# Redesigning a Minibinder Against a Histidine Triad Protein

The target is a bacterial histidine triad (HIT) protein, possibly a single domain of it.

Target sequence: MESFIVHPTLAADCHVLGTWRELRLLLHRDAHVRWFILVPETDATEWHELPAPLRDQLLTASSMLGAMLKHDDGCDKVNIAAIGNMVPQFHFHVIGRWKTDPYWPGVVWGRVEPGCVYGDGEVLELKAKVLASLLGMAGSE

Starting minibinder sequence: MFFRFNMKDLEDYSEKLVKLLKKLVKVLKKLAKKYPSRGDEDGVVIKRKNGFVFYDFDTPTLILYTKKKLKFSEKELEKLVNFFLSSIL

The predicted pose of the binder on its target:
Amino acid sequence: MESFIVHPTLAADCHVLGTWRELRLLLHRDAHVRWFILVPETDATEWHELPAPLRDQLLTASSMLGAMLKHDDGCDKVNIAAIGNMVPQFHFHVIGRWKTDPYWPGVVWGRVEPGCVYGDGEVLELKAKVLASLLGMAGSE
Amino acid sequence: MFFRFNMKDLEDYSEKLVKLLKKLVKVLKKLAKKYPSRGDEDGVVIKRKNGFVFYDFDTPTLILYTKKKLKFSEKELEKLVNFFLSSIL
């Protein structure tokens, strides 16, 4: 648990939103898009090497984040990827895209637009919204 | 609509609203102890049909979210806080 450490590059590039089960939840600082990163607590570096319980957690979290991005945040598309060429620690991207974002219709990799970041209050509101989507003590009323 | 309360800085609110906010935080802290998970170590969230409430332990900040359109007044905020309290208790 405390022996697992998120790679320093990911920690520098992201706000830490918290932990859900064995997933570390990150929000990339680039606010031009809504860019979540899921880091499962594992030494595996590839999707196909992940223990099945972690793959199941990734499927659940990414599906719920995708729904949130599409339906609550009004994103036009959700991009999903695991790359790992620069940071080999396994991490899974779930990225909300708008047709108006500066990277559209391209991918976000390799291009970082400066000058759009979240405020501290915005990060807390996003953390709350993500946790509400995942933990779901929602009434069925 | 999001409403954000820094629990260390409530001087601008009425005593009645402050008491309700503090009561909600106490209830949320009790729920966090009953339902421990890795996400709950940093805060606690309760989701309802029309919104959610979240408390971040570190900042310490209470966040209320509602899909309803509210006119800004402390009376409307009291109603929202009481809605969450009654739905939890």
């Amino acid at each position: 648990m405390e022996s697992f450490i998120v790679h320093p590059t990911l920690a520098a590039d992201c706000h830490v939103l918290g932990t859900w089960r064995e997933l570390r939840l990150l929000l990339h600082r680039d606010a031009h898009v809504r860019w979540f990163i899921l880091v499962p607590e594992t030494d595996a570096t590839e999707w196909h090497e992940l223990p099945a319980p972690l793959r199941d957690q990734l499927l659940t979290a990414s599906s719920m984040l995708g729904a949130m991005l599409k339906h609550d945040d009004g994103c036009d598309k959700v991009n999903i990827a695991a790359i790992g060429n620069m940071v080999p620690q396994f991490h899974f991207h779930v990225i909300g895209r708008w047709k108006t974002d500066p990277y559209w219709p391209g991918v976000v990799w390799g291009r970082v637009e400066p000058g759009c970041v979240y405020g501290d209050g915005e990060v807390l509101e996003l953390k709350a919204k993500v946790l509400a989507s995942l933990l779901g003590m929602a009434g069925s009323e | 609509m999001f409403f954000r309360f820094n629990m260390k800085d409530l001087e601008d609110y009425s005593e009645k609203l402050v008491k309700l906010l503090k009561k909600l935080v106490k209830v949320l802290k009790k729920l966090a102890k009953k339902y421990p998970s890795r996400g709950d170590e940093d805060g606690v969230v309760i989701k309802r049909k029309n919104g959610f409430v979240f408390y971040d332990f570190d900042t310490p900040t209470l966040i209320l979210y509602t899909k309803k359109k509210l006119k800004f007044s402390e009376k409307e905020l009291e109603k929202l806080v009481n809605f969450f309290l009654s739905s939890i208790l």

No laboratory measurements were used: the structures and the effects on binding described here are all computational predictions.

## 1. Val45Tyr + Phe52His

This mutant changed two strand residues of the binder, Val45 to tyrosine and Phe52 to histidine. Its modelled interaction was much weaker than that of the parent sequence, here the starting design, which was kept. In the parent, Val45 packed against the target's Leu131, Ala132 and Leu135, while Phe52 lay on Ala128, Lys129 and Ala132. The model could not place the mutant reliably, so its new contacts are unknown. Tyrosine is much larger than valine, and histidine is more polar than phenylalanine; either difference may have disturbed this largely nonpolar surface.

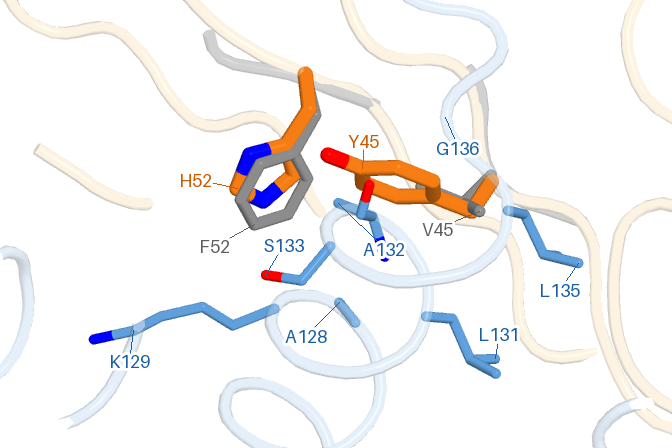
Close-up of Val45Tyr and Phe52His, with the old side chains in gray, the new ones in orange, and target residues including Ala128, Leu131, Ala132 and Leu135 in blue. Only one of the repeated predictions is pictured each time, with dashes for its possible hydrogen bonds; a bond that most other predictions lack is treated as absent in the text.

## 2. Ile46Pro + Phe54His

Here the replacements were Ile46Pro in the binder's second strand and Phe54His in its third. Predicted affinity was lower, and the parent sequence stayed unchanged. Ile46 had made no steady contact with the target, and Pro46 only grazed Met137. Phe54 had packed against Lys127 and Ala128, but His54 kept only the Ala128 contact. Elsewhere, the binder's Ile63 lost its packing on Glu125. Histidine's smaller, more polar ring probably covered this patch less well, although the proline may also have contributed.

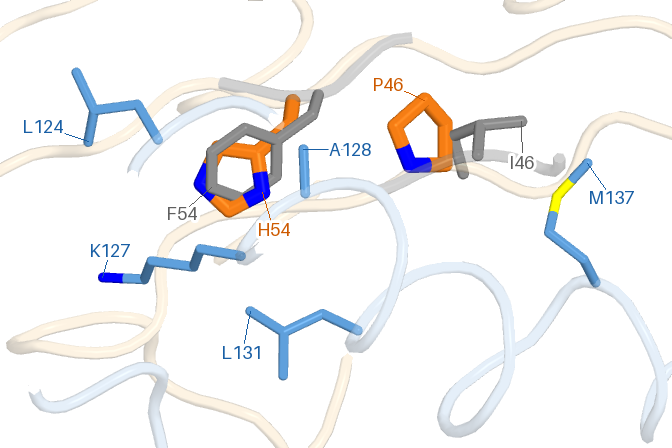
Close-up of Phe54His and Ile46Pro, with target residues Leu124, Lys127, Ala128, Leu131 and Met137.

## 3. Asp42Phe + Ile63Asn

One replacement, Asp42Phe, fell in a binder loop, and the other, Ile63Asn, in its fourth strand. By the model, this mutant was far less likely to bind, so neither change was carried forward. Asp42 had only light contact with the target's Gly18 and Lys127. Ile63 was more engaged, packing on Leu124, Glu125 and Ala128. No reliable pose emerged for the mutant, which leaves its contacts unresolved. A plausible reason for the loss is that asparagine put a polar amide where isoleucine had offered a nonpolar side chain to Leu124 and Ala128.

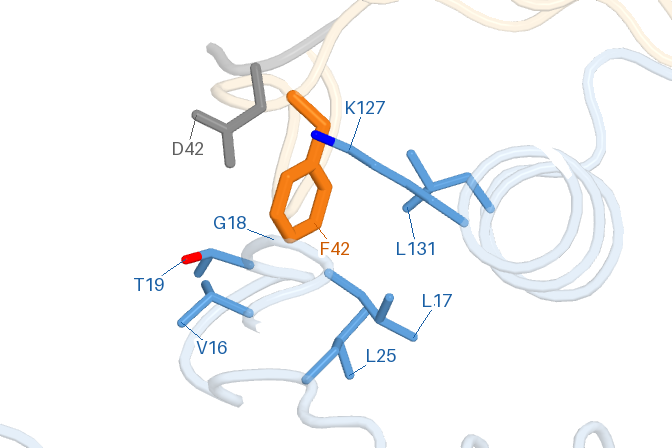
Close-up of Asp42Phe, laid onto the earlier design's pose, with target residues including Gly18, Thr19, Lys127 and Leu131.

## 4. Arg38Leu + Asp56Leu

Leucine replaced both Arg38, in a binder loop, and Asp56, in the third strand. The modelled interaction became weaker, and the parent sequence was retained. Arg38 had no steady target contact, and Leu38 made only a slight one with Leu135. Asp56 had packed on Leu124 and formed a salt bridge with Lys127. Leu56 still packed on both residues, but being uncharged it could not keep the salt bridge, which may explain part of the drop. The binder's Thr59 and Thr61 also lost their packing on Leu124.

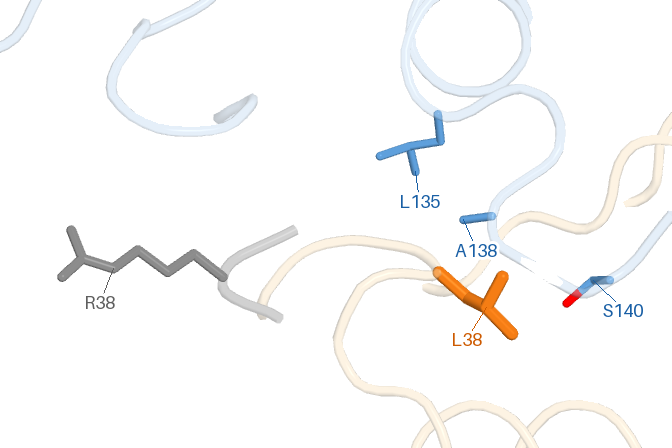
Close-up of Arg38Leu, with the old binder laid onto the new pose and target residues Leu135, Ala138 and Ser140.

## 5. Lys47Arg + Phe52Met + Phe54Leu

This mutant combined Lys47Arg in the second strand with Phe52Met and Phe54Leu in the third. Its predicted affinity was much lower, and the parent sequence stood. Lys47 had formed a backbone-to-backbone hydrogen bond with the target's Gly139. Phe52 had packed on Ala128, Lys129 and Ala132, and Phe54 on Lys127 and Ala128. The mutant had no dependable pose, so the fate of these contacts is unclear. Arginine preserved the positive charge at position 47, whereas the other two replacements removed aromatic rings from the interface, perhaps the more costly change.

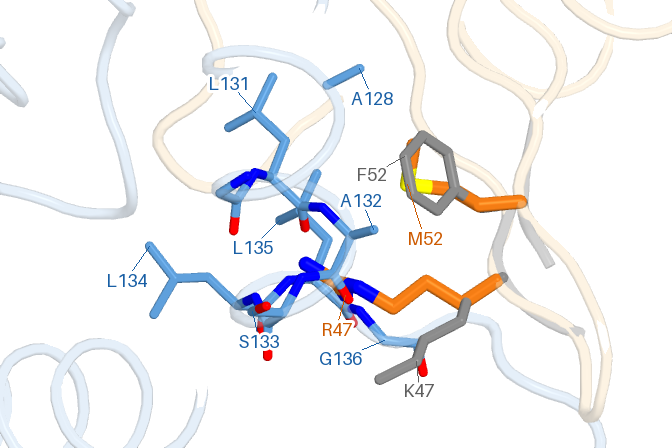
Close-up of Lys47Arg and Phe52Met, laid onto the earlier design's pose, with target residues including Ala128, Ala132, Leu135 and Gly136.

## 6. Asp56Trp + Ile63Val

Asp56Trp and Ile63Val altered neighboring strands of the binder. The model rated this mutant much less likely to bind, and the parent sequence did not change. Asp56 had paired its negative charge with Lys127 while packing on Leu124; Ile63 had covered Leu124, Glu125 and Ala128. The mutant's binding pose was too uncertain to show what replaced those contacts. Tryptophan is bulky and lacks aspartate's charge, so it probably suited the place beside Lys127 poorly. The smaller valine could have added to the loss.

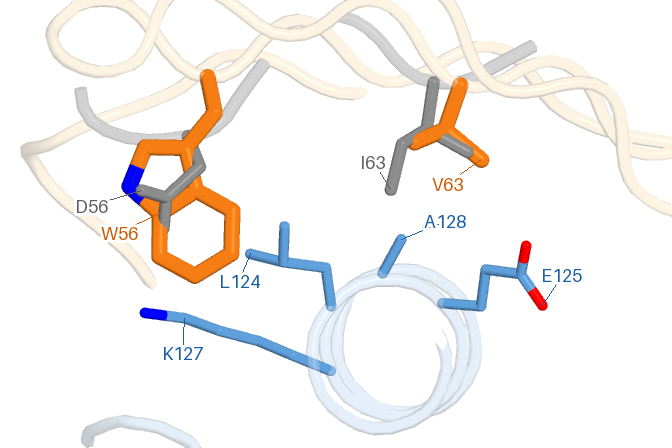
Close-up of Asp56Trp and Ile63Val, with target residues Leu124, Glu125, Lys127 and Ala128.

## 7. Tyr35Phe + Arg48Gln

The replacements were Tyr35Phe in a loop and Arg48Gln in the second strand. Predicted affinity was essentially unchanged, and the parent sequence was kept. Residue 35 had no steady target contact either before or after the change. Arg48 had brushed Gly139, a touch that Gln48 did not retain. With so little contact to lose at either position, a flat result is unsurprising.

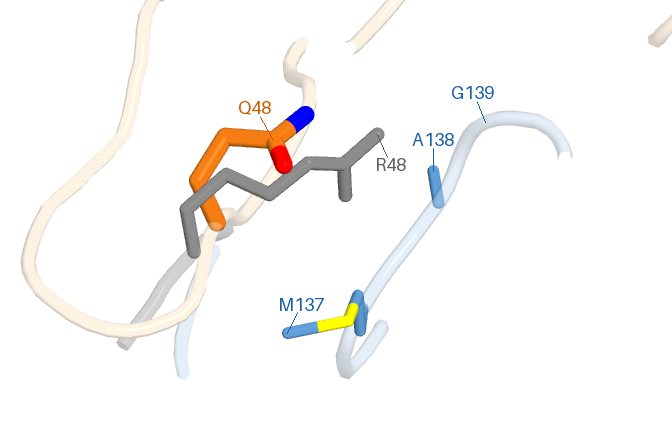
Close-up of Arg48Gln, with target residues Met137, Ala138 and Gly139.

## 8. Asp12Gly + Ile46Phe

Asp12Gly changed a binder loop, and Ile46Phe returned to the second strand. The modelled interaction was about as strong as before, and neither replacement was adopted. Position 12 stayed away from the target throughout. Ile46 had made no steady contact, while Phe46 lightly touched Met137 and Ser140. The larger aromatic side chain evidently found little to pack against, which fits the absence of a clear effect.

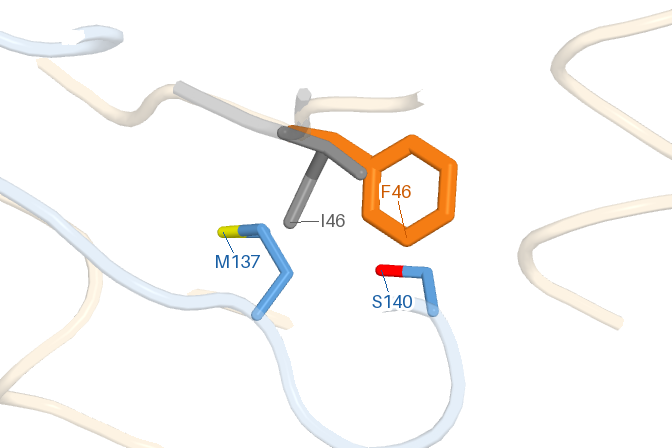
Close-up of Ile46Phe, with target residues Met137 and Ser140.

## 9. Ser37Glu + Gly43Ala + Lys71Pro

Three replacements came together: Ser37Glu and Lys71Pro in loops, and Gly43Ala in the second strand. Predicted affinity was higher, so all three were carried forward in a new parent sequence. Glu37 kept the slight contact with Leu135 that Ser37 had made. Ala43 gained a light touch on Lys127, and position 71 remained clear of the target. The binder's unchanged Arg38 now packed on Met137. These modest shifts do not fully explain the gain, and the mutant cannot show which replacement mattered.

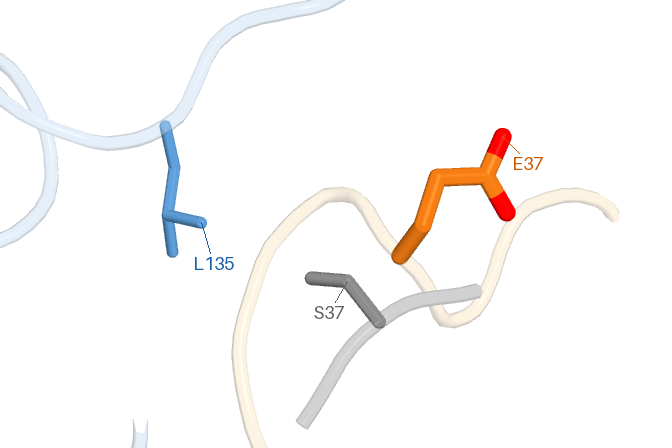
Close-up of Ser37Glu, with target residue Leu135.

## 10. Arg38Phe + Asp40Thr

Both replacements, Arg38Phe and Asp40Thr, lay in the same binder loop. The modelled interaction grew stronger again, and both joined the parent sequence. Arg38 had packed on Met137, whereas Phe38 only skimmed Leu135. Asp40 had hydrogen-bonded to the backbone of Thr19 and formed a salt bridge with Lys127; Thr40 instead packed on Leu131. The binder's Ile46 also lost its packing on Met137. Meanwhile, Asp42 formed a salt bridge with Lys127, perhaps making up for the charge lost at position 40. The contacts do not otherwise account for the improvement.

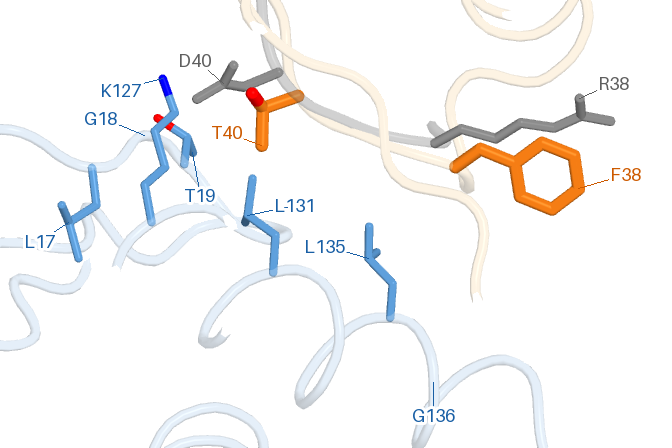
Close-up of Asp40Thr and Arg38Phe, with target residues including Thr19, Lys127, Leu131, Leu135 and Gly136.

## 11. Phe2Tyr + Arg4Trp + Phe54Leu

This mutant carried Phe2Tyr and Arg4Trp in the first strand and Phe54Leu in the third. It was far less likely to bind, by the model, and the parent sequence remained in place. Tyr2 kept its packing on Glu125 but lost Lys129. Trp4 still packed on Glu125, but without arginine's positive charge it could not maintain the salt bridge there, a likely contributor to the loss; its contact with Gly121 also went. Leu54 exchanged Lys127 for Leu131 while keeping Ala128. Farther away, Thr40 and Val45 lost their packing on Leu131, and Asp42 lost its salt bridge with Lys127.

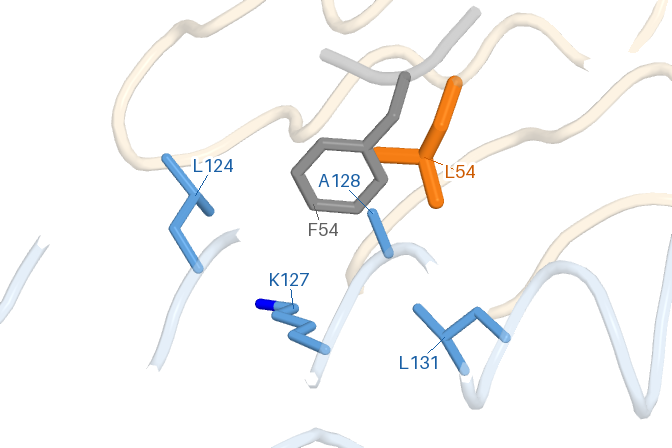
Close-up of Phe54Leu, with target residues Leu124, Lys127, Ala128 and Leu131.

## 12. Lys47Leu + Ile63Val

Lys47Leu altered the second strand, and Ile63Val the fourth. Predicted affinity fell sharply, and the parent sequence was left as it was. Leu47 kept the packing on Gly136 that Lys47 had made and added Ala132, so lost contact at this position does not explain the result. Ile63 had packed on Leu124 and Glu125, but Val63 packed on Ala128 instead. Valine's smaller side chain may have reached less of the surface. The salt bridge between the binder's Asp42 and Lys127 was also lost.

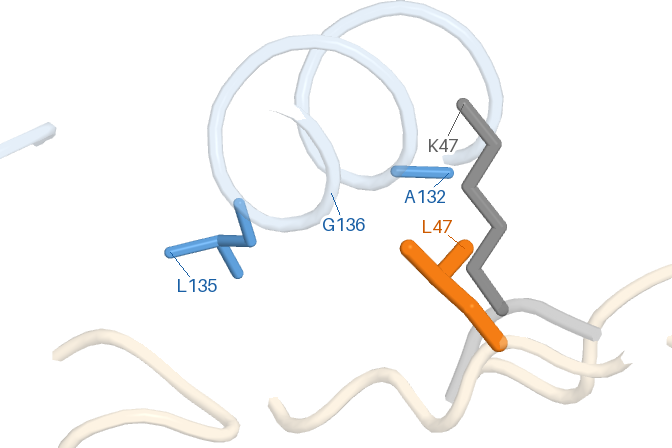
Close-up of Lys47Leu, with target residues Ala132, Leu135 and Gly136.

## 13. Gly39Ala + Leu77Val

Gly39Ala sat in the loop near the target, and Leu77Val in the binder's second helix. The modelled interaction was stronger, and both replacements entered the parent sequence. Ala39 made the same light contact with Leu135 as Gly39, while residue 77 had no steady target contact in either version. Next to position 39, the binder's Phe38 now packed on Gly136. That is a small change, and the contacts leave much of the gain unexplained, as well as each replacement's share in it.

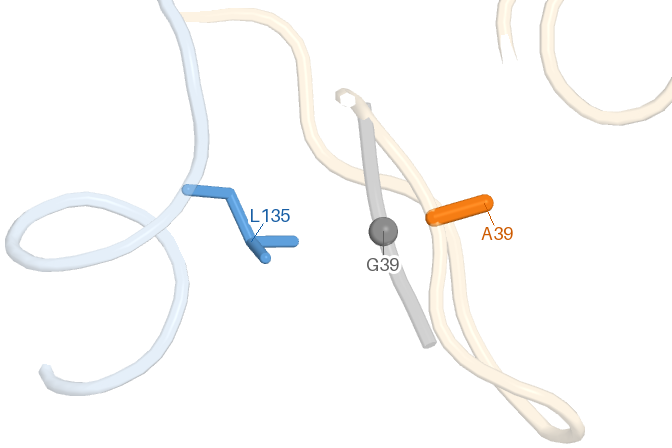
Close-up of Gly39Ala, with target residue Leu135.

## 14. Phe52His + Phe54Gln

Two phenylalanines in the third strand were replaced, giving Phe52His and Phe54Gln. This mutant had much lower predicted affinity, and the parent sequence was unaltered. Phe52 had packed on Ala128, Lys129 and Ala132, with Phe54 beside it on Lys127 and Ala128. No trustworthy pose was available to show the new side chains' contacts. Both are more polar than phenylalanine, which probably made them poorer partners for the alanines on this helix.

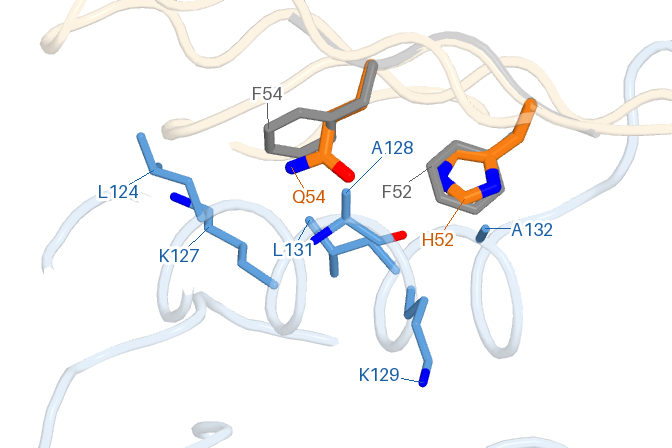
Close-up of Phe52His and Phe54Gln, laid onto the earlier design's pose, with target residues including Lys127, Ala128, Lys129 and Ala132.

## 15. Glu37Gln + Phe54Leu

Glu37Gln changed a loop, while Phe54Leu changed the third strand. The modelled interaction was weaker, and the parent sequence held. Glu37 had made a backbone-to-backbone hydrogen bond with Gly136; Gln37 was left with a faint contact to Leu135. As the lost bond did not involve the side chain, a shift of the loop may be responsible. Phe38 also lost its packing on Gly136. Leu54 kept Ala128 and gained Leu131, but gave up Lys127.

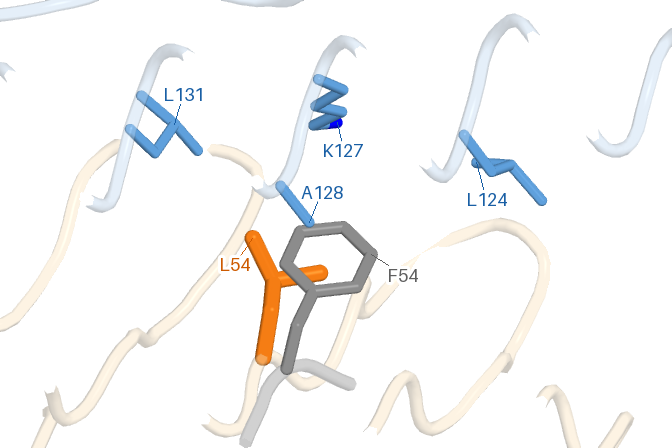
Close-up of Phe54Leu, with target residues Leu124, Lys127, Ala128 and Leu131.

## 16. Phe38Arg + Thr59Ile

Phe38Arg restored the starting residue at one loop position, and Thr59Ile changed another. Predicted affinity was lower, so the parent sequence kept Phe38 and Thr59. Phe38 had packed on Gly136, while Arg38 only lightly met Leu135. Ile59 packed on Leu124 just as Thr59 had. Lys47 gained packing on Gly136 and Phe54 on Leu124, yet these additions did not bring a better prediction. The loss of phenylalanine's nonpolar ring at position 38 may have mattered, but the contacts give no decisive explanation.

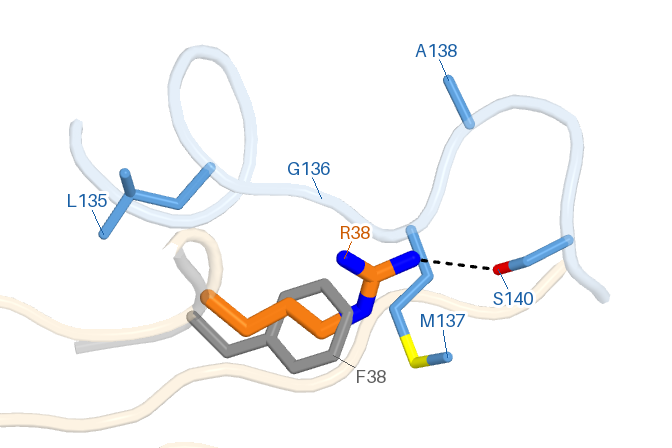
Close-up of Phe38Arg, with target residues including Leu135, Gly136, Met137 and Ser140.

## 17. Ala43Gly + Phe52Asp + Asp56Tyr

This mutant joined Ala43Gly in the second strand to Phe52Asp and Asp56Tyr in the third. By the model it was much less likely to bind, and the parent sequence was retained. Ala43 had lightly touched Lys127 and Leu131. Phe52 had packed on Ala128, Lys129 and Ala132, and Asp56 had combined packing on Leu124 with a salt bridge to Lys127. The mutant's pose was not reliable enough to trace new contacts. Phe52Asp placed a charge against the alanines, while Asp56Tyr removed one beside Lys127, a pairing likely to be unfavorable on both counts.

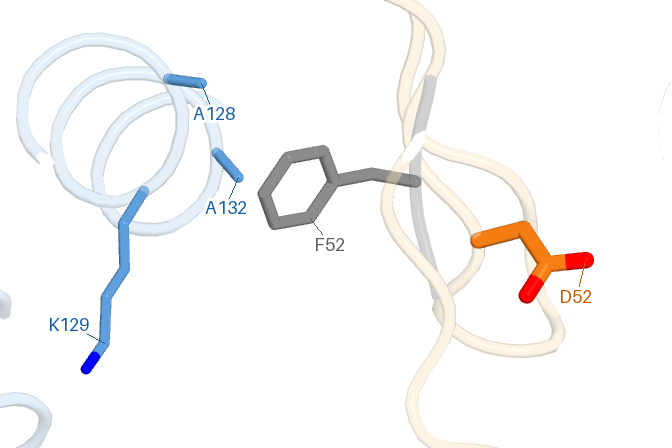
Close-up of Phe52Asp, with target residues Ala128, Lys129 and Ala132.

## The final design

The best design overall was the mutant that added Gly39Ala + Leu77Val. It also carried Ser37Glu, Gly43Ala, Lys71Pro, Arg38Phe and Asp40Thr, and its modelled interaction was much stronger than that of the starting design.

Final minibinder sequence: MFFRFNMKDLEDYSEKLVKLLKKLVKVLKKLAKKYPEFATEDAVVIKRKNGFVFYDFDTPTLILYTKKKLPFSEKEVEKLVNFFLSSIL

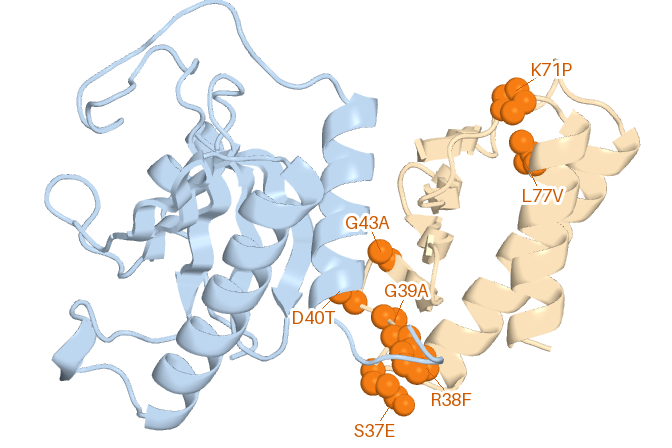
The whole final complex, with the target in pale blue, the binder in pale orange, and the side chains that differ from the start shown as orange spheres.

## What this target wants from a binder

The predictions favor a nonpolar strand surface against the target helix that carries Leu124, Ala128 and Ala132, framed by well-placed charges. Binder positions 52 and 54 appear to need phenylalanine: every mutant that replaced either one was predicted to bind more weakly, whether the newcomer was polar or simply nonaromatic. Other changes always came along, so the cost of each is uncertain. Isoleucine is favored at position 63, where asparagine and even valine appeared only in much weaker mutants, and a compact valine is the safer choice at position 45.

Charge matters at the edges. Aspartate at position 56 suits Lys127, and leucine, tryptophan and tyrosine there all accompanied losses. Asp42 can serve the same lysine. Arg4 complements Glu125, and Phe2 packs nearby; their replacements were tested only together, alongside Phe54Leu.

The loop from position 37 to 40, facing Leu131, Leu135 and Gly136, was more open to improvement. The predictions favor the combination of glutamate, phenylalanine, alanine and threonine there, although no single replacement can be credited. Positions 12, 35 and 48 seem tolerant, having little contact to lose. The main things to avoid are polar or charged side chains in place of the strand phenylalanines, trimming Ile63, and removing the charges that face Lys127 and Glu125.